# A nanobody against a HotDog ACOT-type protein

The target was a HotDog ACOT-type domain-containing protein from Amylolactobacillus, possibly just one domain of it.

Target sequence: MRVKDTIDIHHFKVEQADLNHLGILFGGKLLAKIDSSLAGSVKKMTNERAVTGSVDKVRFIKALALGEEVTIKSMVSGHSDRVIEVLGLIYNGEHELAAYAMLTFVVLNKQVKLPELVPETEFEANLIAGFLKRAELSQALHNEIKTELTTRDERDI

Starting nanobody sequence: QVQLVESGGSLVQPGGSLRLSCAASGRTDIIGAIGWFRQAPGKEREFVAAIYWSSGSTNYADSAKGRFTLSRDNTKNTVYLQMNSLKPDDTAVYYCAADLMPRKTFKPEYMDYWGQGTQVTVSS

A model of the two together, with the target as the first chain:
Amino acid sequence: MRVKDTIDIHHFKVEQADLNHLGILFGGKLLAKIDSSLAGSVKKMTNERAVTGSVDKVRFIKALALGEEVTIKSMVSGHSDRVIEVLGLIYNGEHELAAYAMLTFVVLNKQVKLPELVPETEFEANLIAGFLKRAELSQALHNEIKTELTTRDERDI
Amino acid sequence: QVQLVESGGSLVQPGGSLRLSCAASGRTDIIGAIGWFRQAPGKEREFVAAIYWSSGSTNYADSAKGRFTLSRDNTKNTVYLQMNSLKPDDTAVYYCAADLMPRKTFKPEYMDYWGQGTQVTVSS
């Protein structure tokens, strides 16, 4: 399977109900759009059910204003046996990058066979090659937090 | 991946009306906007009007404002260009085009897919 076969594109317009008190798109609303949109790239790779396993990184770069026509473009950036990492790029109405995201999805069928990804560009190849390091960093952070939580007692949160 | 088919081009008299259709098929779920462009003999392809696929927001060139109206039938994946008060200057081949990642400016070089075109002729 080519990396480009996992590309999905979603569009939405920023509505009045989506704004925070500063008059820009509420970050929680954008996160919901990112999660649902990036799941589209998972469905390009497998027909198996998958769930969001983690939100590994979201970086907000530019505010999104009322009436803005937003584009979310996503593709699979790497996978293991049951884990699918998806890169999302979020563009404002001027085609400027407003955010980027990296989410990890988990395929529920433990016996799933995922196809190999074939990169055709330098960017795709670098993105796929970087998957294992990103997964290690994510796991290391998770383990650090989990260790800190085990020191918690009733006087803590 | 996206196919576009224009229809409705015809010969009409000045002051007449005409409705063009653009039927989209294939991966219509990734379309950001549909634009109408036109090309008269010996001229560059120029922007006429565009509609955002999901929101229905429209944008018109100055030459189209007040005379042309875009609409979309959400159930048919079809965009319509209603052209009223037609003038000889409107004579051209009309093209629909799909823009997968639209910006507020609509230029021919930004379009990802093109239809075959439909001839509109306005003459006495």
């Amino acid at each position: 399977m080519r990396v480009k076969d996992t590309i999905d594109i979603h569009h939405f317009k920023v509505e009045q109900a989506d704004l925070n008190h500063l008059g820009i798109l509420f970050g929680g609303k954008l996160l919901a759009k990112i999660d649902s949109s990036l799941a589209g790239s998972v469905k390009k790779m497998t027909n198996e059910r998958a769930v969001t396993g983690s939100v590994d990184k979201v970086r907000f770069i530019k505010a999104l204003a009322l009436g803005e026509e937003v584009t979310i473009k996503s593709m699979v950036s790497g996978h293991s046996d049951r884990v699918i990492e998806v890169l999302g790029l979020i563009y404002n109405g001027e085609h400027e990058l407003a955010a980027y995201a990296m989410l990890t999805f988990v395929v529920l069928n433990k016996q799933v066979k995922l196809p190999e990804l074939v990169p055709e560009t330098e960017f795709e190849a670098n993105l796929i090659a970087g998957f294992l390091k990103r997964a290690e960093l994510s796991q290391a952070l998770h383990n650090e937090i989990k260790t800190e939580l085990t020191t918690r007692d009733e006087r803590d949160i | 991946q996206v196919q576009l088919v224009e229809s409705g081009g015809s010969l009409v008299q000045p002051g007449g009306s005409l409705r063009l259709s653009c039927a989209a098929s294939g991966r219509t779920d990734i379309i950001g906007a549909i634009g109408w462009f036109r090309q008269a003999p010996g001229k560059e392809r120029e922007f006429v009007a565009a509609i955002y696929w999901s929101s229905g927001s429209t944008n018109y060139a100055d030459s189209a404002k007040g005379r042309f109206t875009l609409s979309r039938d959400n159930t048919k994946n079809t965009v319509y260009l209603q052209m009223n008060s037609l003038k000889p200057d409107d004579t051209a081949v009309y093209y629909c085009a799909a823009d997968l990642m639209p910006r507020k400016t609509f230029k021919p070089e930004y379009m990802d897919y093109w239809g075959q075109g439909t001839q509109v002729t306005v003459s006495s």

The site comprised target strand residues D8–H11, K13, E69–T71, K73 and Y91, the loop G93–H95, and K44 on a helix. Numbering is sequential along each chain, not by an antibody scheme. All structures and binding changes here were computed, not measured. Each mutant was made from, and compared with, the best design so far, called the working design.

Mutant 1. For Y52G, predicted binding fell sharply. The nanobody's Y52, in CDR2, had rested against target E69, and with glycine the complex could not be modelled reliably. Glycine has no side chain and loosens the backbone, so the ring probably supplied contact, loop support or both.

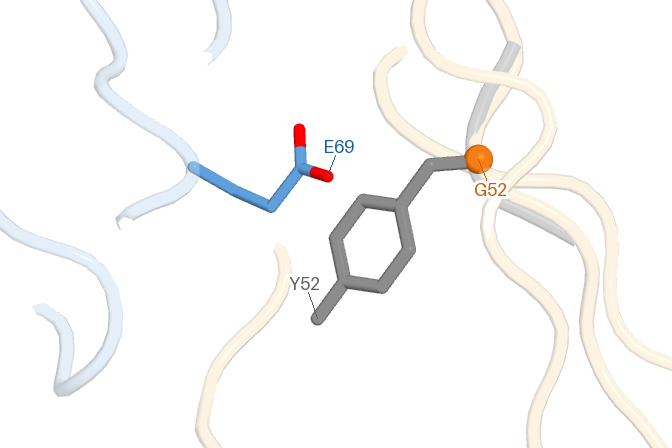
Y52G overlaid on the earlier pose beside E69, with the old side chain gray, the new residue orange and the target blue. Each close-up shows one of several predicted models, with close polar atoms joined by dashes; a bond that most other predictions lack is treated as absent in the text.

Mutant 2. With D29H/S54T/M101F in place, the target was predicted to be engaged far better. In CDR1, H29 hydrogen-bonded to target D8, where D29 had put two negative charges together. In CDR3, F101 kept methionine's contacts with target T71, K73, Y91 and H95 and added I9, a patch with nonpolar surface suited to a ring. T54, like serine, only grazed target H11. The backbones of nanobody I30 and G32 gained hydrogen bonds to H11, while its R103 lost one to H95. No replacement could be credited alone, and all three entered the working design.

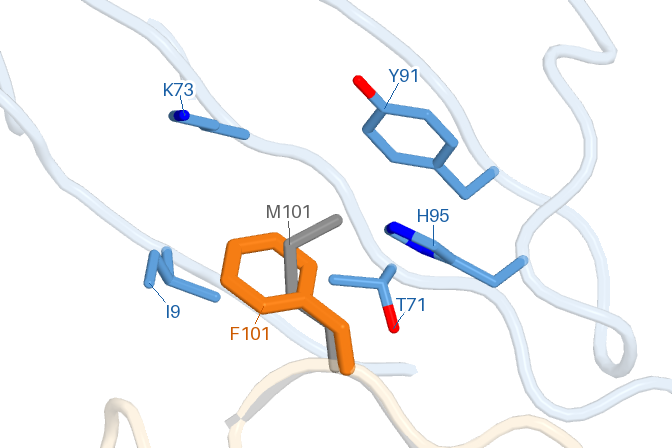
M101F with target I9, T71, K73, Y91 and H95.

Mutant 3. Computed against the working design, G32N/P102N/K104H was strongly negative for binding. No dependable pose emerged. In the nanobody, G32 had bonded through its backbone to target H11, P102 had lightly brushed the site, and K104 had formed a salt bridge with target E94. Mostly uncharged histidine would replace that bridge poorly, though any of the changes could have been responsible.

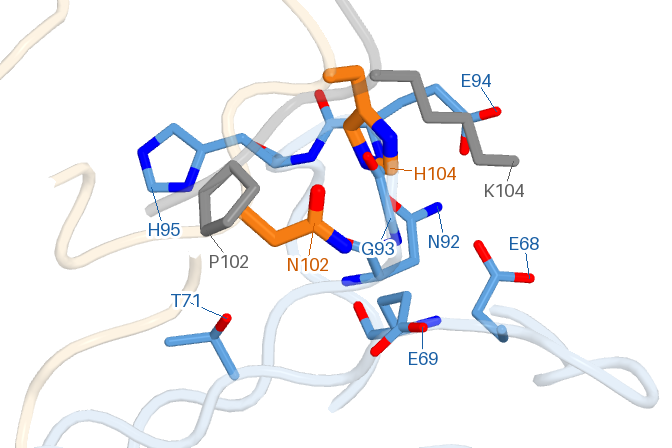
K104H and P102N overlaid on the earlier pose, near target E69, T71 and G93–H95.

Mutant 4. G32Q/P102Q brought a large decrease in predicted binding. The pose was again uncertain, this time with the nanobody's K104 intact. Its G32 had lain close enough to target H11 for a backbone hydrogen bond, perhaps leaving no room for a side chain, but glutamine at 102 might also have been at fault.

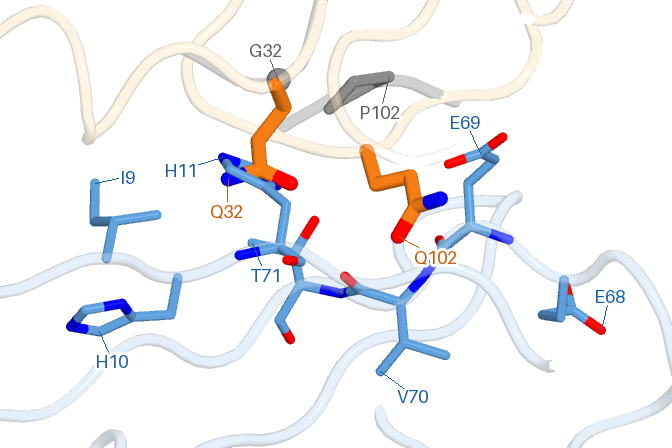
P102Q and G32Q overlaid on the earlier pose, near target I9–H11 and E68–T71.

Mutant 5. Carrying G32N/R103L/K104R, the nanobody was expected to engage the target far less well. It could not be placed with confidence. Its R103 and K104 had lain along the target's E94–H95 stretch; leucine removed a positive charge there, while arginine kept one. Loss of G32, shared with the previous two mutants, was a plausible but unisolated cause.

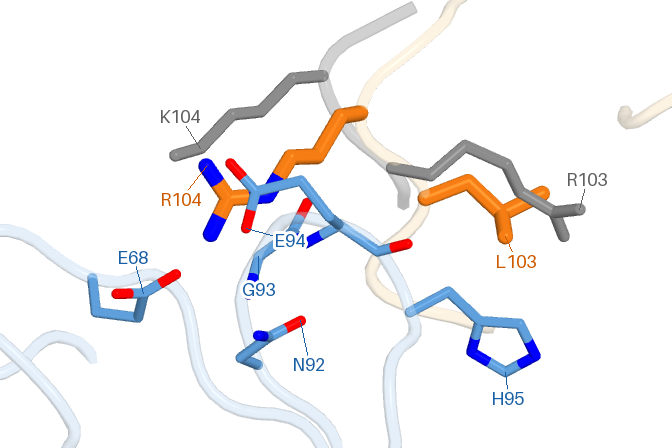
K104R and R103L overlaid on the earlier pose, near target N92–H95.

Mutant 6. In the computed comparison, R27E/T54Q was positive for binding. The nanobody's R27 had formed a salt bridge with target D8 and a hydrogen bond to the I7 backbone, but sat against the like-charged K44. E27 reversed the arrangement, pairing with K44 while lying near D8. The longer Q54 made fuller contact with target H11. Either replacement could have helped, and both were carried forward.

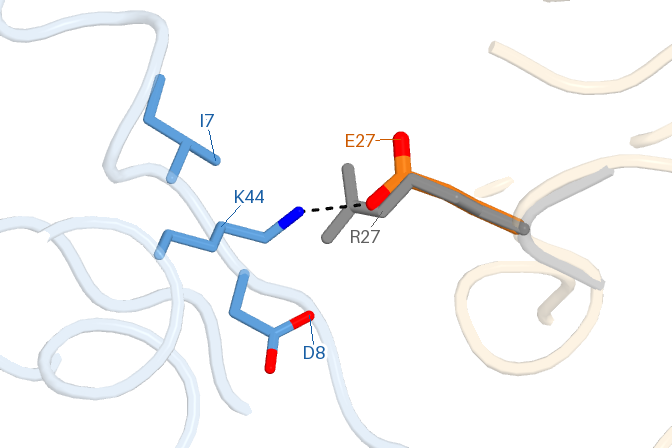
R27E with target I7, D8 and K44.

Mutant 7. Predicted binding dropped steeply with Y52F/S57D/F101D. No credible complex was obtained. The nanobody's S57 had hydrogen-bonded to target K13 and E69, and aspartate might have been repelled by the latter. D101 put a charge where a ring had covered target I9, T71, K73 and H95, and F52 lacked tyrosine's hydroxyl. Their effects could not be separated.

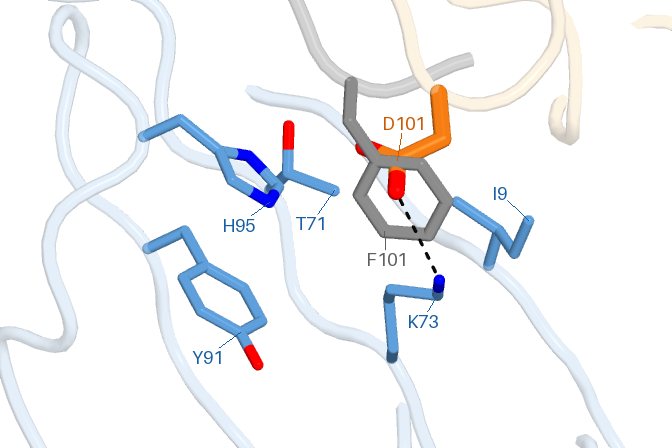
F101D with target I9, T71, K73, Y91 and H95.

Mutant 8. With Y52N/S57D, modelled engagement was far poorer than the working design's. The pose was unreliable even with the nanobody's F101 retained. Removing the ring that met target E69 and adding an acid nearby could each have disrupted the CDR2 contact.

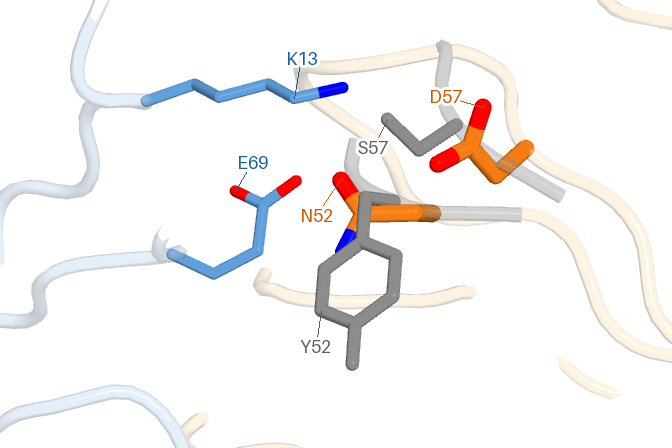
S57D and Y52N with target K13 and E69.

Mutant 9. Set against the working design, L100W was computed to be strongly unfavorable for binding. Tryptophan kept leucine's contact with target I9 and backbone bond to H11, and spread onto T71, K73, Y91 and H95. Despite further gains elsewhere, the nanobody's Y52 lost target E69, and its S55 lost both K13 and E69. The bulky ring probably crowded the patch used by neighboring F101 and shifted CDR2.

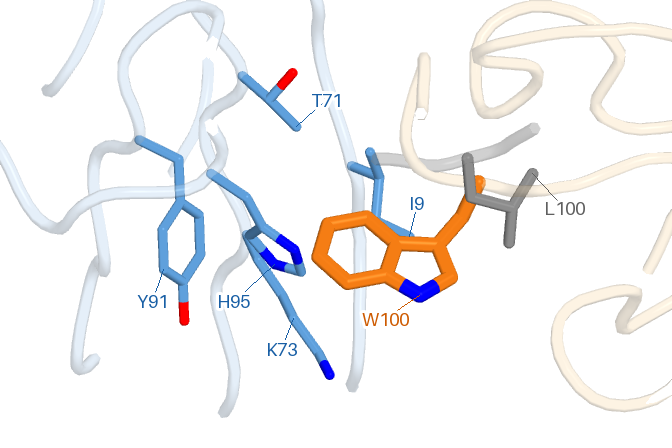
L100W with target I9, T71, K73, Y91 and H95.

Mutant 10. E27Y decreased predicted binding. Tyrosine still touched target K44 and removed the like-charge pairing with D8, but gave up the salt bridge. New backbone bonds from nanobody F101 and P102 to target H95 did not compensate, and R103 lost contact with target E94. This single replacement suggested that pairing with K44 was worth the proximity to D8.

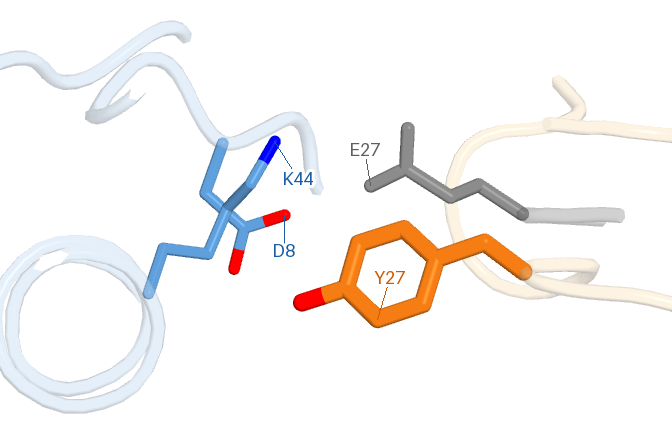
E27Y with target D8 and K44.

Mutant 11. Once E27R/H29D/F101L was introduced, the target was predicted to be held far less well. No trustworthy pose remained. Restoring the starting residues at 27 and 29 removed the partners that had bridged to target K44 and hydrogen-bonded to D8, while leucine offered less surface than phenylalanine to the T71/K73/H95 patch. Each change could have contributed.

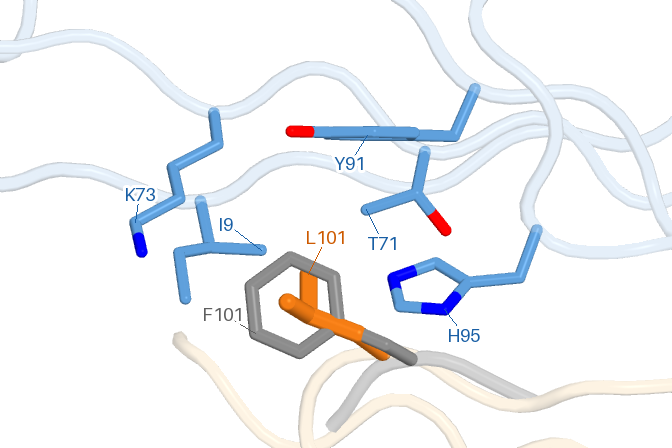
F101L with target I9, T71, K73, Y91 and H95.

Mutant 12. The computed effect of Y52T/S55F on binding was strongly negative. The nanobody's placement became uncertain. Its small S55 had touched target K13 and hydrogen-bonded to E69, a bond that phenylalanine's side chain cannot make. Threonine also removed the ring at 52, whose loss alone had been costly in mutant 1.

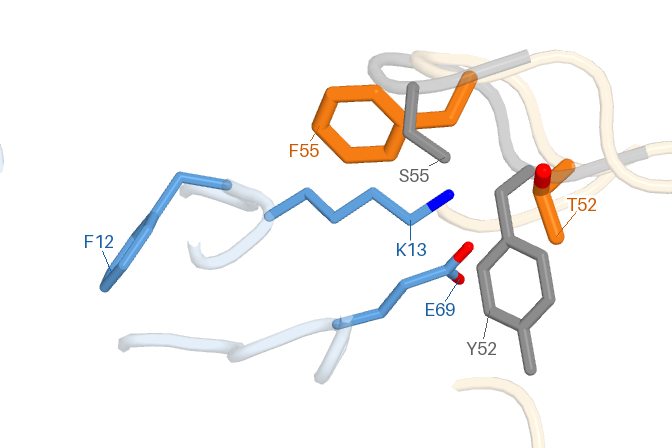
S55F and Y52T with target F12, K13 and E69.

Mutant 13. For P102S, predicted binding increased. Proline had only skimmed the site, whereas serine hydrogen-bonded to target H11, contacted E69 and made a backbone bond to T71. The nanobody's K104 also gained a backbone bond with target G93. Serine offers a hydroxyl and a backbone NH, both absent from proline, which probably outweighed the lost nanobody–target contacts of S57 with E69, F101 with I9 and R103 with E94. This became the working design.

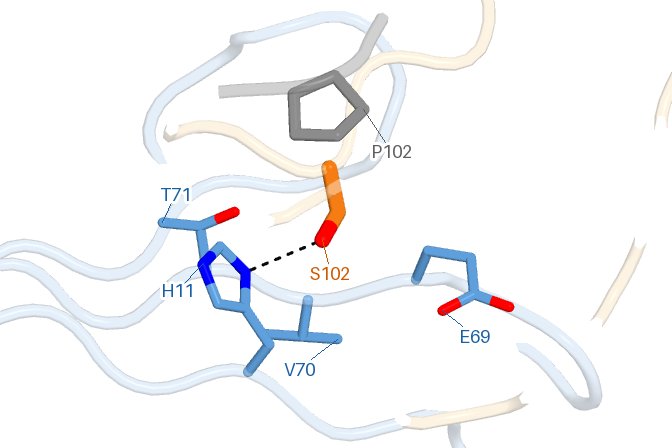
P102S with target H11, E69, V70 and T71.

Mutant 14. With Q54P/R103V in place, the target was expected to be engaged much more weakly. Yet P54 still touched target H11, and V103 kept the H95 contact and added G93, so the contacts did not explain the loss. Proline may have strained CDR2, or arginine's charge may have mattered near target E94.

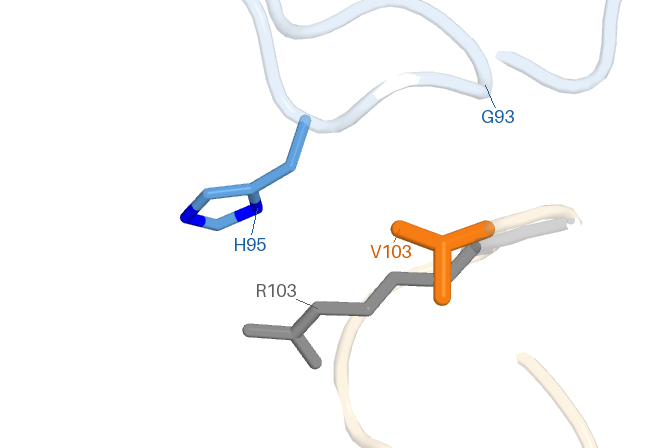
R103V with target G93 and H95.

Mutant 15. Compared with the working design, I31V/S55A/K104Y was computed to be much worse for binding. It yielded no convincing pose. Alanine lacked the hydroxyl with which nanobody S55 had bonded to target E69, and tyrosine could not reproduce K104's salt bridge with target E94. I31 had met target H11 through its backbone, which valine retained, but no single cause was established.

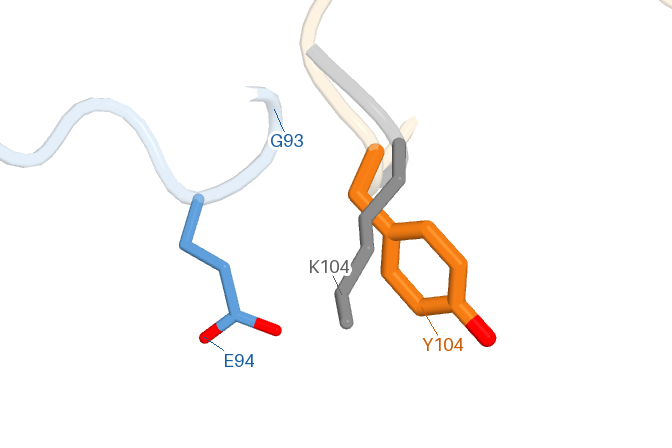
K104Y overlaid on the earlier pose, near target G93 and E94.

The best design overall was mutant 13, which differed from the start by R27E/D29H/S54Q/M101F/P102S. It had a confidently modelled interface and was predicted to bind far better than the starting nanobody.

Final sequence: QVQLVESGGSLVQPGGSLRLSCAASGETHIIGAIGWFRQAPGKEREFVAAIYWQSGSTNYADSAKGRFTLSRDNTKNTVYLQMNSLKPDDTAVYYCAADLFSRKTFKPEYMDYWGQGTQVTVSS

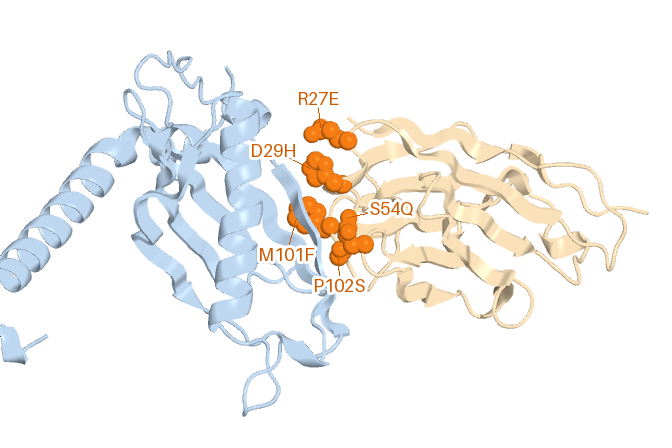
The final complex, with the target pale blue, the nanobody pale orange and side chains changed from the start as orange spheres.

The predictions favored a binder that surrounded target H11 with hydrogen bonds, from the backbone at 30–32 and 100 and from serine at 102. Single replacements supported that serine, an acid at 27 facing target K44, tyrosine at 52 against E69, and leucine rather than tryptophan at 100 beside I9. Evidence from combined replacements was less direct. It favored histidine at 29 for target D8, glutamine at 54 for H11, small hydroxyl side chains at 55 and 57 for K13 and E69, phenylalanine at 101 over T71, K73, Y91 and H95, and basic residues at 103 and 104 along the E94 loop.

The predictions argued most clearly against stripping the side chain from 52, overfilling 100 or giving up the charge pair at 27. More tentatively, they disfavored any side chain at 32, acids at 57 or 101, and proline at 54.